# Editing a minibinder against a TetR family regulator

The target is a TetR family transcriptional regulator from Pseudomonadota.

Target sequence: MQIEIPASPWKPAAERQRDRDAKRDAVLRTAARLFVENGFHRTKMADVAEQLHITKPALYHYFRNKEDILYACYQLGGELIEAELAGVDDAGKRGLDRAVAFLRAYTLNMTADFGMCLVSVDDRDLAPDSRRKVRDWKRSIDTRLRGYIAQGVADGSIREVDIRIAAFLLAGAVNWVGQWFREGGPRTAEEIADVMADMARHALAR

Starting binder sequence: GYTLDQLLDIAEDLHDTARRRSSPEEGQAYSKLVNSLLDRVLSSSGDEQDAAIQEAAVIIRRILKDRYGIN

Backbone model:
């Protein structure tokens, strides 16, 4: 009978880092769902630990309180959206193509846990500095969409519109996706994003 | 310009058209996105709501015409 040698207790640094990142992400995903479903104030650190089947001390190794978790959810959600938006300027040379690509990418992210948290959970629960950063980022997203629509009007690819109202309506529709996507049982996120792109193109094209 | 009642009528036409002329999946998604436009209009007030009504009606009419061939 062959005796099995136990695995080394010293894991490579890169493997340990990936394990910590994965656990941190699991905490963030679980907390984001609880914040959206039950409300931030009704969610306790113990609820997050219980859902993950970990101890409360184990959870505290990652986050000291739920406000820090909420901010980390916003940071990660913002990073994921920015990564999707990185290719929007390359979607074409016309403002219409860029506005449609922007709305598609944003819709795709609103179907994810962190995107839903960004639009559904009240940022008033953040510390003042964190809240300001989140609100500044939200304004930068609005400014970019208005910029692409303005470009399209100027280059002739988008019809004459009130740019503020068009952005208000289309961004508003995208922000609601995170709320009804879960209720609707679904479509893939890509199918929803494609319908939004189709709607935006018909809405805006000259 | 369009009244709110006229906007709601046009949105109902789009809902019915999308249901009949799209796959069930696409039609449902389109209907939910159009309803989100309406919710945005109804959540606004005053001059902003008036402008939103006009623009939402234009958007829905364009979708009916350009995507579905309805005048």
């Amino acid at each position: 009978m062959q005796i099995e040698i136990p695995a080394s207790p010293w894991k490579p640094a890169a493997e340990r880092q990936r394990d910590r990142d994965a656990k941190r992400d699991a905490v963030l995903r679980t907390a984001a769902r609880l914040f959206v479903e039950n409300g931030f104030h009704r969610t306790k650190m113990a609820d997050v630990a219980e859902q993950l089947h970990i101890t409360k001390p184990a959870l505290y190794h990652y986050f000291r309180n739920k406000e820090d978790i909420l901010y980390a959810c916003y940071q990660l959600g913002g990073e994921l959206i920015e990564a999707e938006l990185a290719g929007v300027d390359d979607a074409g040379k016309r403002g219409l193509d860029r506005a449609v690509a922007f709305l598609r990418a944003y819709t795709l992210n609103m179907t994810a846990d962190f995107g839903m948290c960004l639009v559904s959970v009240d940022d008033r629960d953040l510390a003042p500095d964190s809240r300001r950063k989140v609100r500044d980022w939200k304004r930068s997203i609005d400014t970019r969409l208005r910029g692409y629509i303005a470009q399209g009007v100027a280059d002739g690819s988008i019809r004459e519109v009130d740019i503020r109202i068009a952005a208000f309506l289309l961004a508003g529709a995208v922000n609601w996706v995170g709320q009804w996507f879960r209720e609707g049982g679904p479509r893939t996120a890509e199918e929803i994003a494609d319908v939004m792109a189709d709607m935006a193109r018909h809405a805006l094209a000259r | 310009g369009y009244t709110l009642d006229q906007l709601l009528d046009i949105a109902e036409d789009l809902h019915d058209t999308a249901r009949r002329r799209s796959s069930p999946e696409e039609g449902q998604a389109y209907s939910k996105l159009v309803n989100s436009l309406l919710d945005r209009v109804l959540s606004s007030s005053g001059d902003e709501q008036d402008a939103a009504i006009q623009e939402a009606a234009v958007i829905i009419r364009r979708i009916l015409k350009d995507r579905y061939g309805i005048n």

All structures and binding effects here are computed, not measured, and may be mistaken.

1. What happens if the starting binder, our first template, takes Glu26Lys in helix 2 and Arg67His in helix 3? The pair is predicted to diminish binding greatly. Glu26 sits near the target's like-charged Asp198, while Arg67 forms a salt bridge with that aspartate and rests against target His202. The mutant cannot be placed reliably. Losing the bridge may outweigh any relief from repulsion, but neither edit is tested alone.

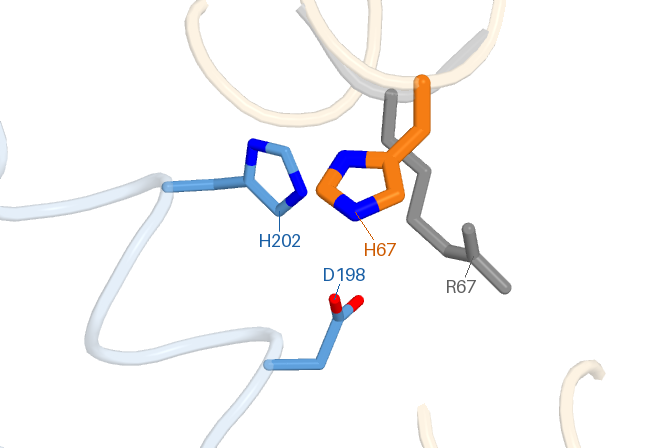
Arg67His near target Asp198 and His202, with the old side chain gray, the new one orange and target residues blue. The close-ups each come from a single predicted structure, whose polar contacts are dashed; the description keeps to bonds found in a majority of the models.

2. How about two methionines in helix 2, Ser36Met and Leu37Met? This mutant is predicted to boost binding and becomes the template. Met36 gives up serine's hydrogen bond to target Trp180 but lies against Ala173, Trp176, Val177 and Trp180. Met37 keeps leucine's contacts with target Leu169 and Met199 and loses Ala173. Flexible, nonpolar side chains plausibly suit this surface, though the pair cannot tell us which edit helps.

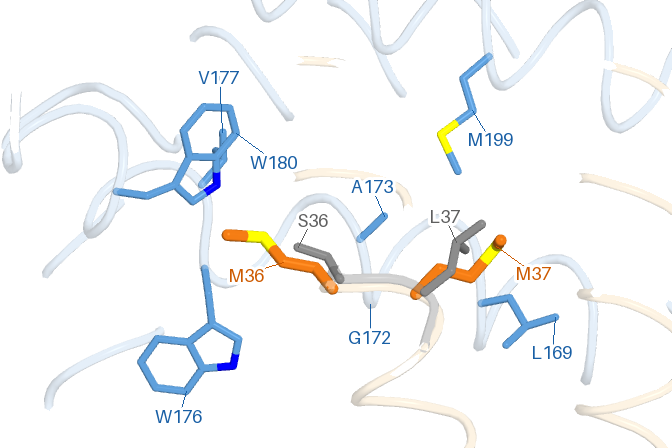
Ser36Met and Leu37Met with target Leu169, Ala173, Trp176, Val177, Trp180 and Met199.

3. What does an aromatic ring do, through Met37Phe? Predicted binding is essentially unchanged, and the template stays. The binder sits differently, however, and Phe37 finds no lasting partner in place of target Leu169 and Met199. The contacts do not explain the even result.

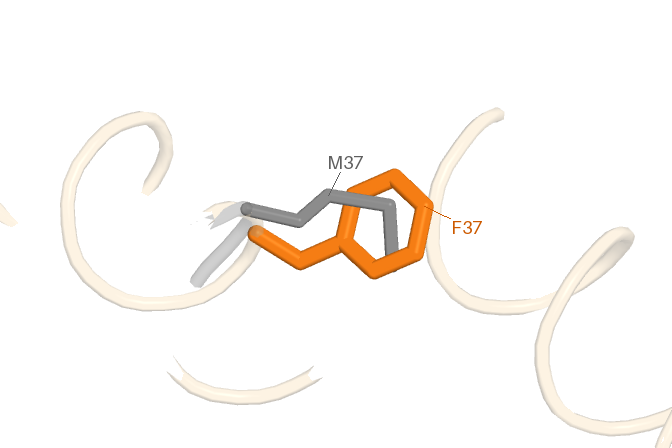
Close-up of the binder's Met37Phe edit.

4. Suppose helix 2 takes Gln28Asn and Met37Leu? Together they are predicted to diminish binding. In the template, Gln28 hydrogen-bonds to target Arg187 and Met37 touches target Leu169 and Met199. The mutant shifts, and neither replacement holds a contact, perhaps because both have less reach.

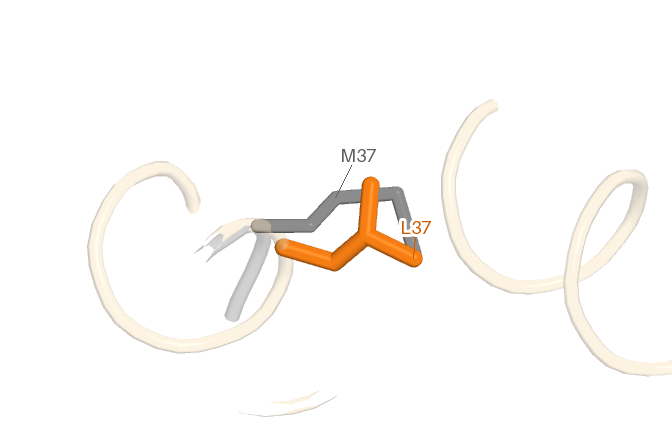
Close-up of the binder's Met37Leu edit.

5. What if Met36Ser restores the original serine? The edit is predicted to boost binding, giving a new template. Ser36 touches only target Ala173, letting go of Trp176, Val177 and Trp180, but binder Met37 now reaches Ala173 and binder Arg40 regains a hydrogen bond to the backbone of target Phe168. The smaller residue may let the helix settle closer. Only Leu37Met now separates the template from the start, so that edit accounts for the net gain.

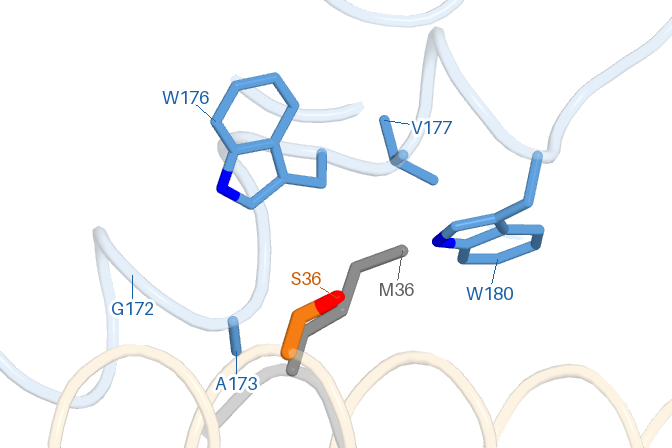
Met36Ser with target Gly172, Ala173, Trp176, Val177 and Trp180.

6. How does the binder respond to Leu33Val in helix 2 and Glu55Asp in helix 3? Binding is predicted to diminish sharply. Leu33 nestles among target Ala173, Trp180, Val195, Met196 and Met199, while Glu55 pairs with target Arg159 and lies along Val161, Ile165 and Leu169. The mutant has no dependable bound structure. Both edits preserve chemical character but shorten the side chain, suggesting that length matters at one site or both.

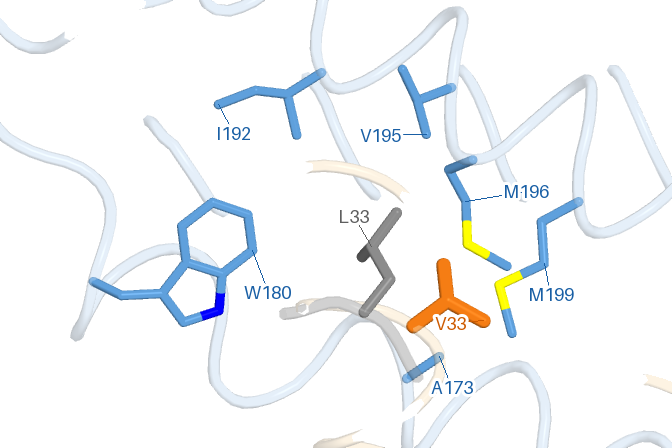
Leu33Val with target Ala173, Trp180, Ile192, Val195, Met196 and Met199.

7. And Met37Leu combined with Arg62Gln in helix 3? This is predicted to diminish binding severely. Although close to the target's positive Arg159, Arg62 hydrogen-bonds to the backbones of target His202, Ala203 and Ala205, a network that glutamine probably cannot span. The binder moves and both edited positions lose their partners, so the blame cannot be divided.

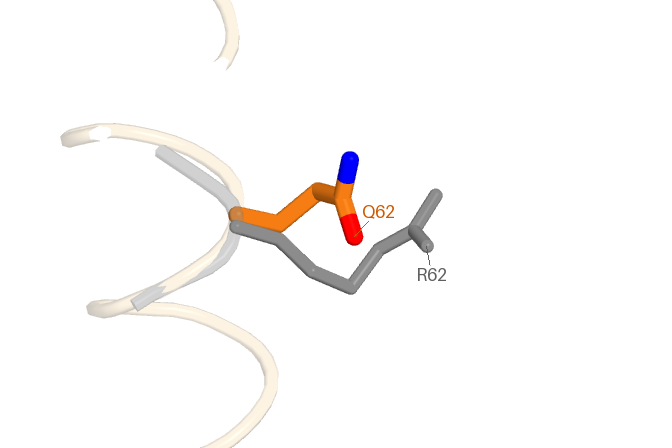
Close-up of the binder's Arg62Gln edit.

8. What would you expect from Met37Tyr alone? Tyrosine is predicted to diminish binding by a wide margin. Methionine fits against target Leu169, Ala173 and Met199, whereas Tyr37 makes no stable contact in a repositioned binder. A rigid ring with a polar tip seems ill suited to that nonpolar patch.

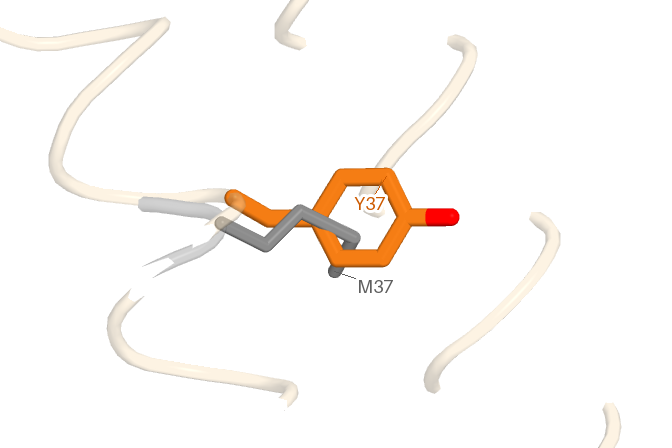
Close-up of the binder's Met37Tyr edit.

9. Where do Met37Leu and the helix 3 edit Asp66Glu take us? They are predicted to diminish binding greatly. Binder position 66 only grazes target His202 with either acid. Leu37 keeps target Leu169 but loses Ala173 and Met199, which makes it the likelier cause.

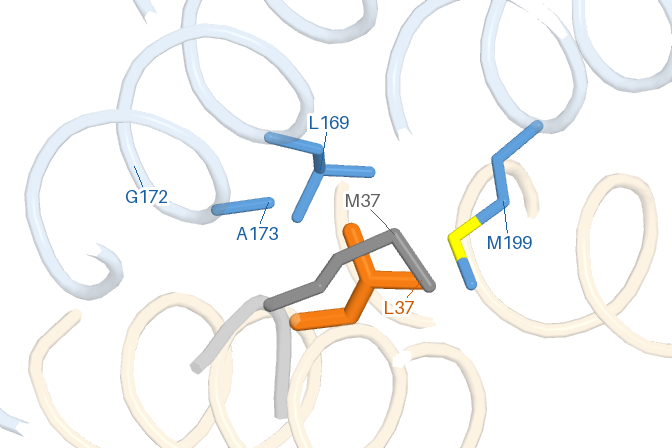
Met37Leu with target Leu169, Gly172, Ala173 and Met199.

10. What about a charge, with Met37Glu? Predicted binding diminishes steeply, and no trustworthy arrangement of the complex emerges. Glutamate is unbranched like methionine, but burying its carboxylate against target Leu169, Ala173 and Met199 would probably strip away water without supplying a countercharge.

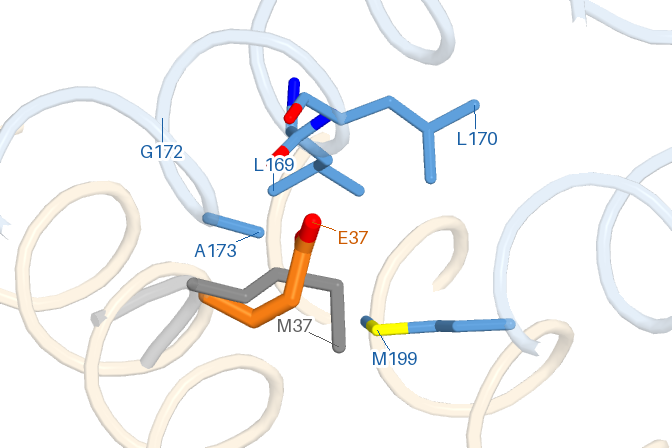
Met37Glu with target Leu169, Leu170, Gly172, Ala173 and Met199.

11. How do Glu25Gln and Tyr30Asp, both in helix 2, fare? They leave predicted binding about level and are not kept. Glu25 touches target Pro186 and Arg187. Tyr30 covers target Val195 and Met199, hydrogen-bonding to Asp198 and the Met199 backbone. The mutant docks another way with neither new residue engaged, so these contacts cannot account for the result.

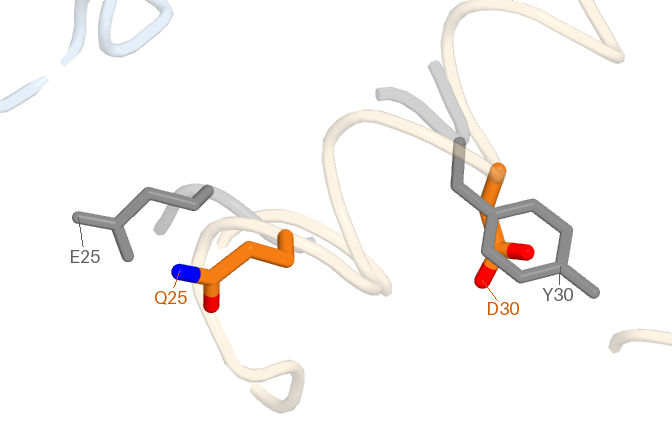
Close-up of the binder's Tyr30Asp and Glu25Gln edits.

12. What follows from Ala29Glu in helix 2? It is predicted to diminish binding drastically. The alanine's methyl group rests on target Val195, and with glutamate the binder's placement becomes uncertain. A long, charged side chain may not fit at such a close nonpolar contact.

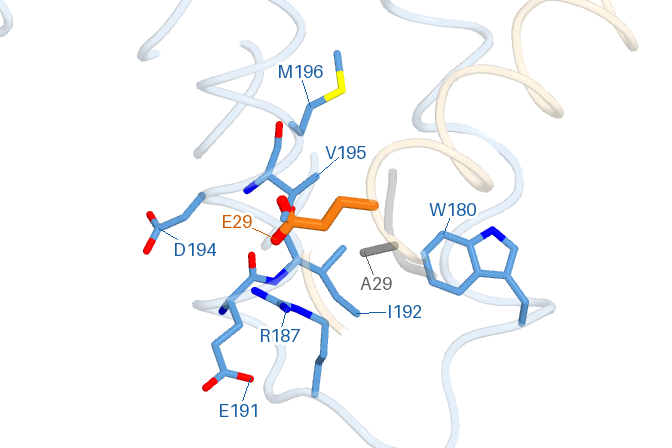
Ala29Glu with target Trp180, Arg187, Glu191, Asp194 and Val195.

13. And the opposite charge, Ala29Arg, together with Ala52Leu in helix 3? This mutant is also predicted to diminish binding greatly, and it lacks a reliable docking position. Arginine may crowd target Val195 as glutamate would. Ala52 only brushes target Ile165 and Leu169, and this pair cannot reveal what leucine contributes there.

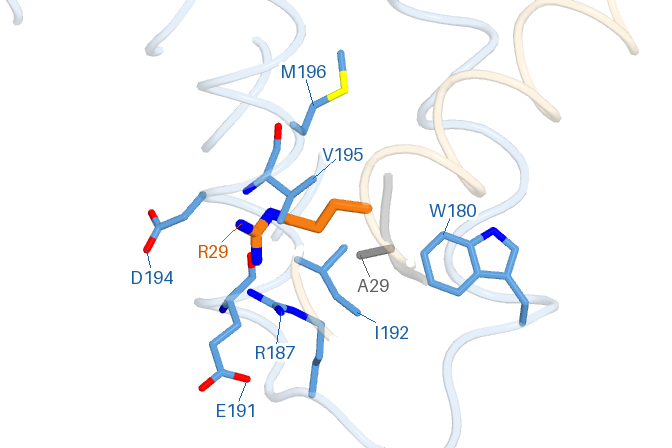
Ala29Arg with target Trp180, Arg187, Glu191, Asp194 and Val195.

14. What if Ala52Leu comes with Leu8Tyr in helix 1? The combination is predicted to boost binding, and both edits enter the template. Leu52 presses against target Ile165, Phe168 and Leu169, although binder Ser44 loses Phe168 and binder Glu55 loses target Val161. Binder position 8 has no consistent target contact before or after. Better hydrophobic filling by Leu52 is a reasonable inference, but an indirect effect of Tyr8 remains possible. The previous mutant's loss now points toward Ala29Arg.

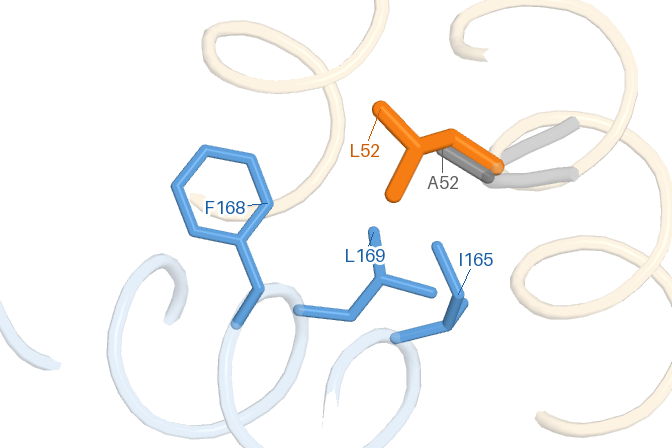
Ala52Leu with target Ile165, Phe168 and Leu169.

15. How does this template take His15Gln in helix 1 plus Met37Leu? Binding is predicted to diminish heavily, with no well-defined complex. His15 has no regular partner on the target, so suspicion falls on disturbing Met37's fit against target Leu169, Ala173 and Met199, though an effect on the binder's fold is not excluded.

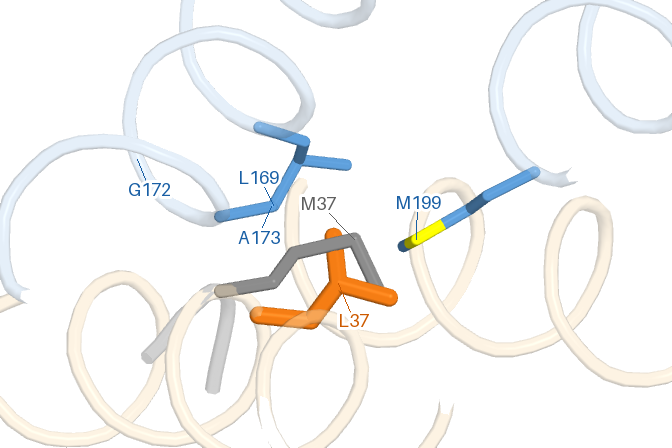
Met37Leu beside target Leu169, Gly172, Ala173 and Met199.

16. What does Met37Phe do in the present template? Here it is predicted to diminish binding greatly. Phe37 retains only target Leu169. Binder Ser36 gains hydrogen bonds to the target backbone at Gly172 and Ala173, but binder Tyr30 loses its bond to target Met199, and binder Leu33 trades target Trp180 and Val195 for Met199. The ring seems to unsettle its neighbors, and an edit that was neutral in one background proves costly in another.

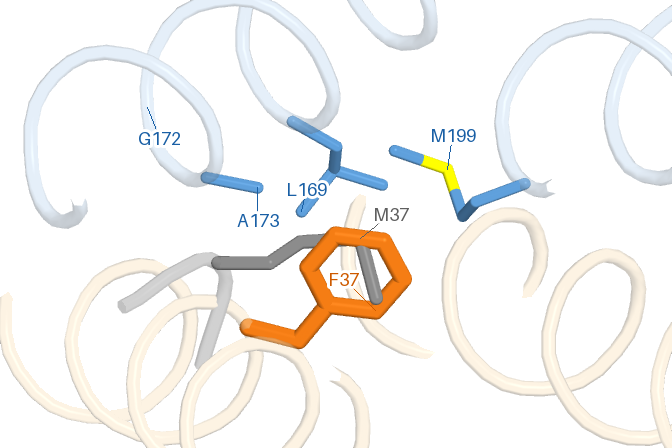
Met37Phe with target Leu169, Gly172, Ala173 and Met199.

17. Suppose helix 3 takes Leu52Lys and Glu55Asp? The prediction is for much diminished binding, without a credible placement. Lysine would bring charge to target Ile165, Phe168 and Leu169, and aspartate might fall short of the salt bridge to target Arg159. Either could be responsible.

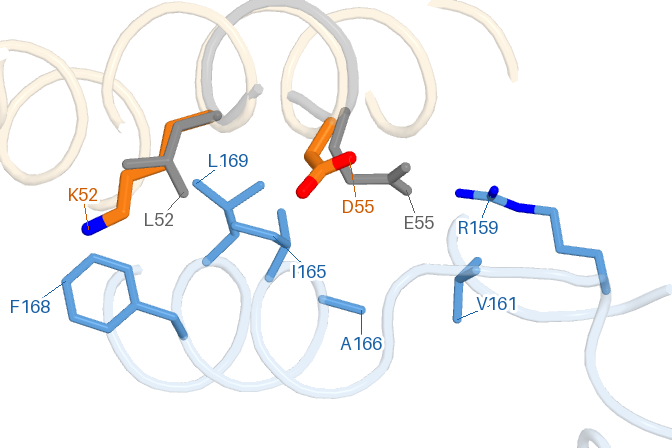
Glu55Asp and Leu52Lys with target Arg159, Val161, Ile165, Phe168 and Leu169.

18. What comes of Tyr30Met in helix 2 with Ile59Asn in helix 3? These edits are predicted to diminish binding sharply, leaving the bound arrangement unresolved. Methionine cannot reproduce tyrosine's hydrogen bonds to target Asp198 and Met199, and asparagine puts a polar amide where isoleucine meets target Leu169 and Ala203. Both changes may contribute.

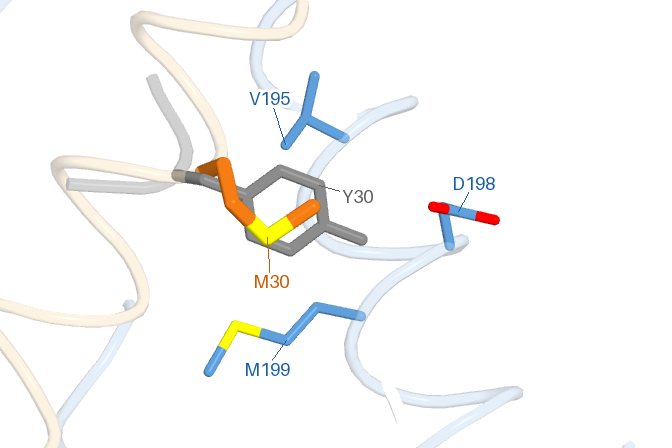
Tyr30Met with target Val195, Asp198 and Met199.

The best design is mutant 14, which carries Leu8Tyr, Leu37Met and Ala52Leu. Together they are predicted to boost binding greatly over the start, with a confidently modelled interface.

Final binder sequence: GYTLDQLYDIAEDLHDTARRRSSPEEGQAYSKLVNSMLDRVLSSSGDEQDALIQEAAVIIRRILKDRYGIN

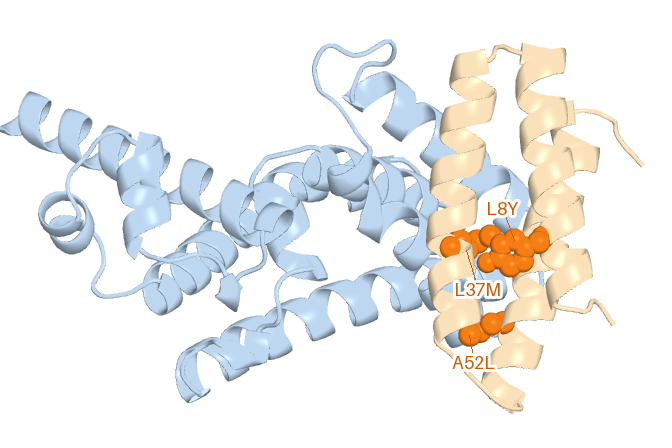
The final complex, with the target pale blue, the binder pale orange and side chains that differ from the start as orange spheres.

So what does this target want? The predictions favor a nonpolar face built from binder helices 2 and 3. The clearest preference is for flexible methionine at 37, against target Leu169, Ala173 and Met199. Small residues are favored nearby: alanine at 29, and serine over methionine at 36. On the less direct evidence of paired edits, the binder benefits from leucine at 52 against target Ile165, Phe168 and Leu169, leucine at 33 and isoleucine at 59.

Around that core, the modelled interface keeps long polar side chains: binder Glu55 for target Arg159, binder Arg67 for target Asp198, and binder Arg62 for the target backbone around Ala203. Binder Tyr30 adds packing and hydrogen bonds, though one mutant holds level without it. Binder Arg40 and Glu48 engage target Phe168 and Arg164, respectively, but are never varied. The predictions argue against charge at binder positions 29, 37 and probably 52, against leucine or rings at 37, and, more tentatively, against shortening the side chains that reach across the interface.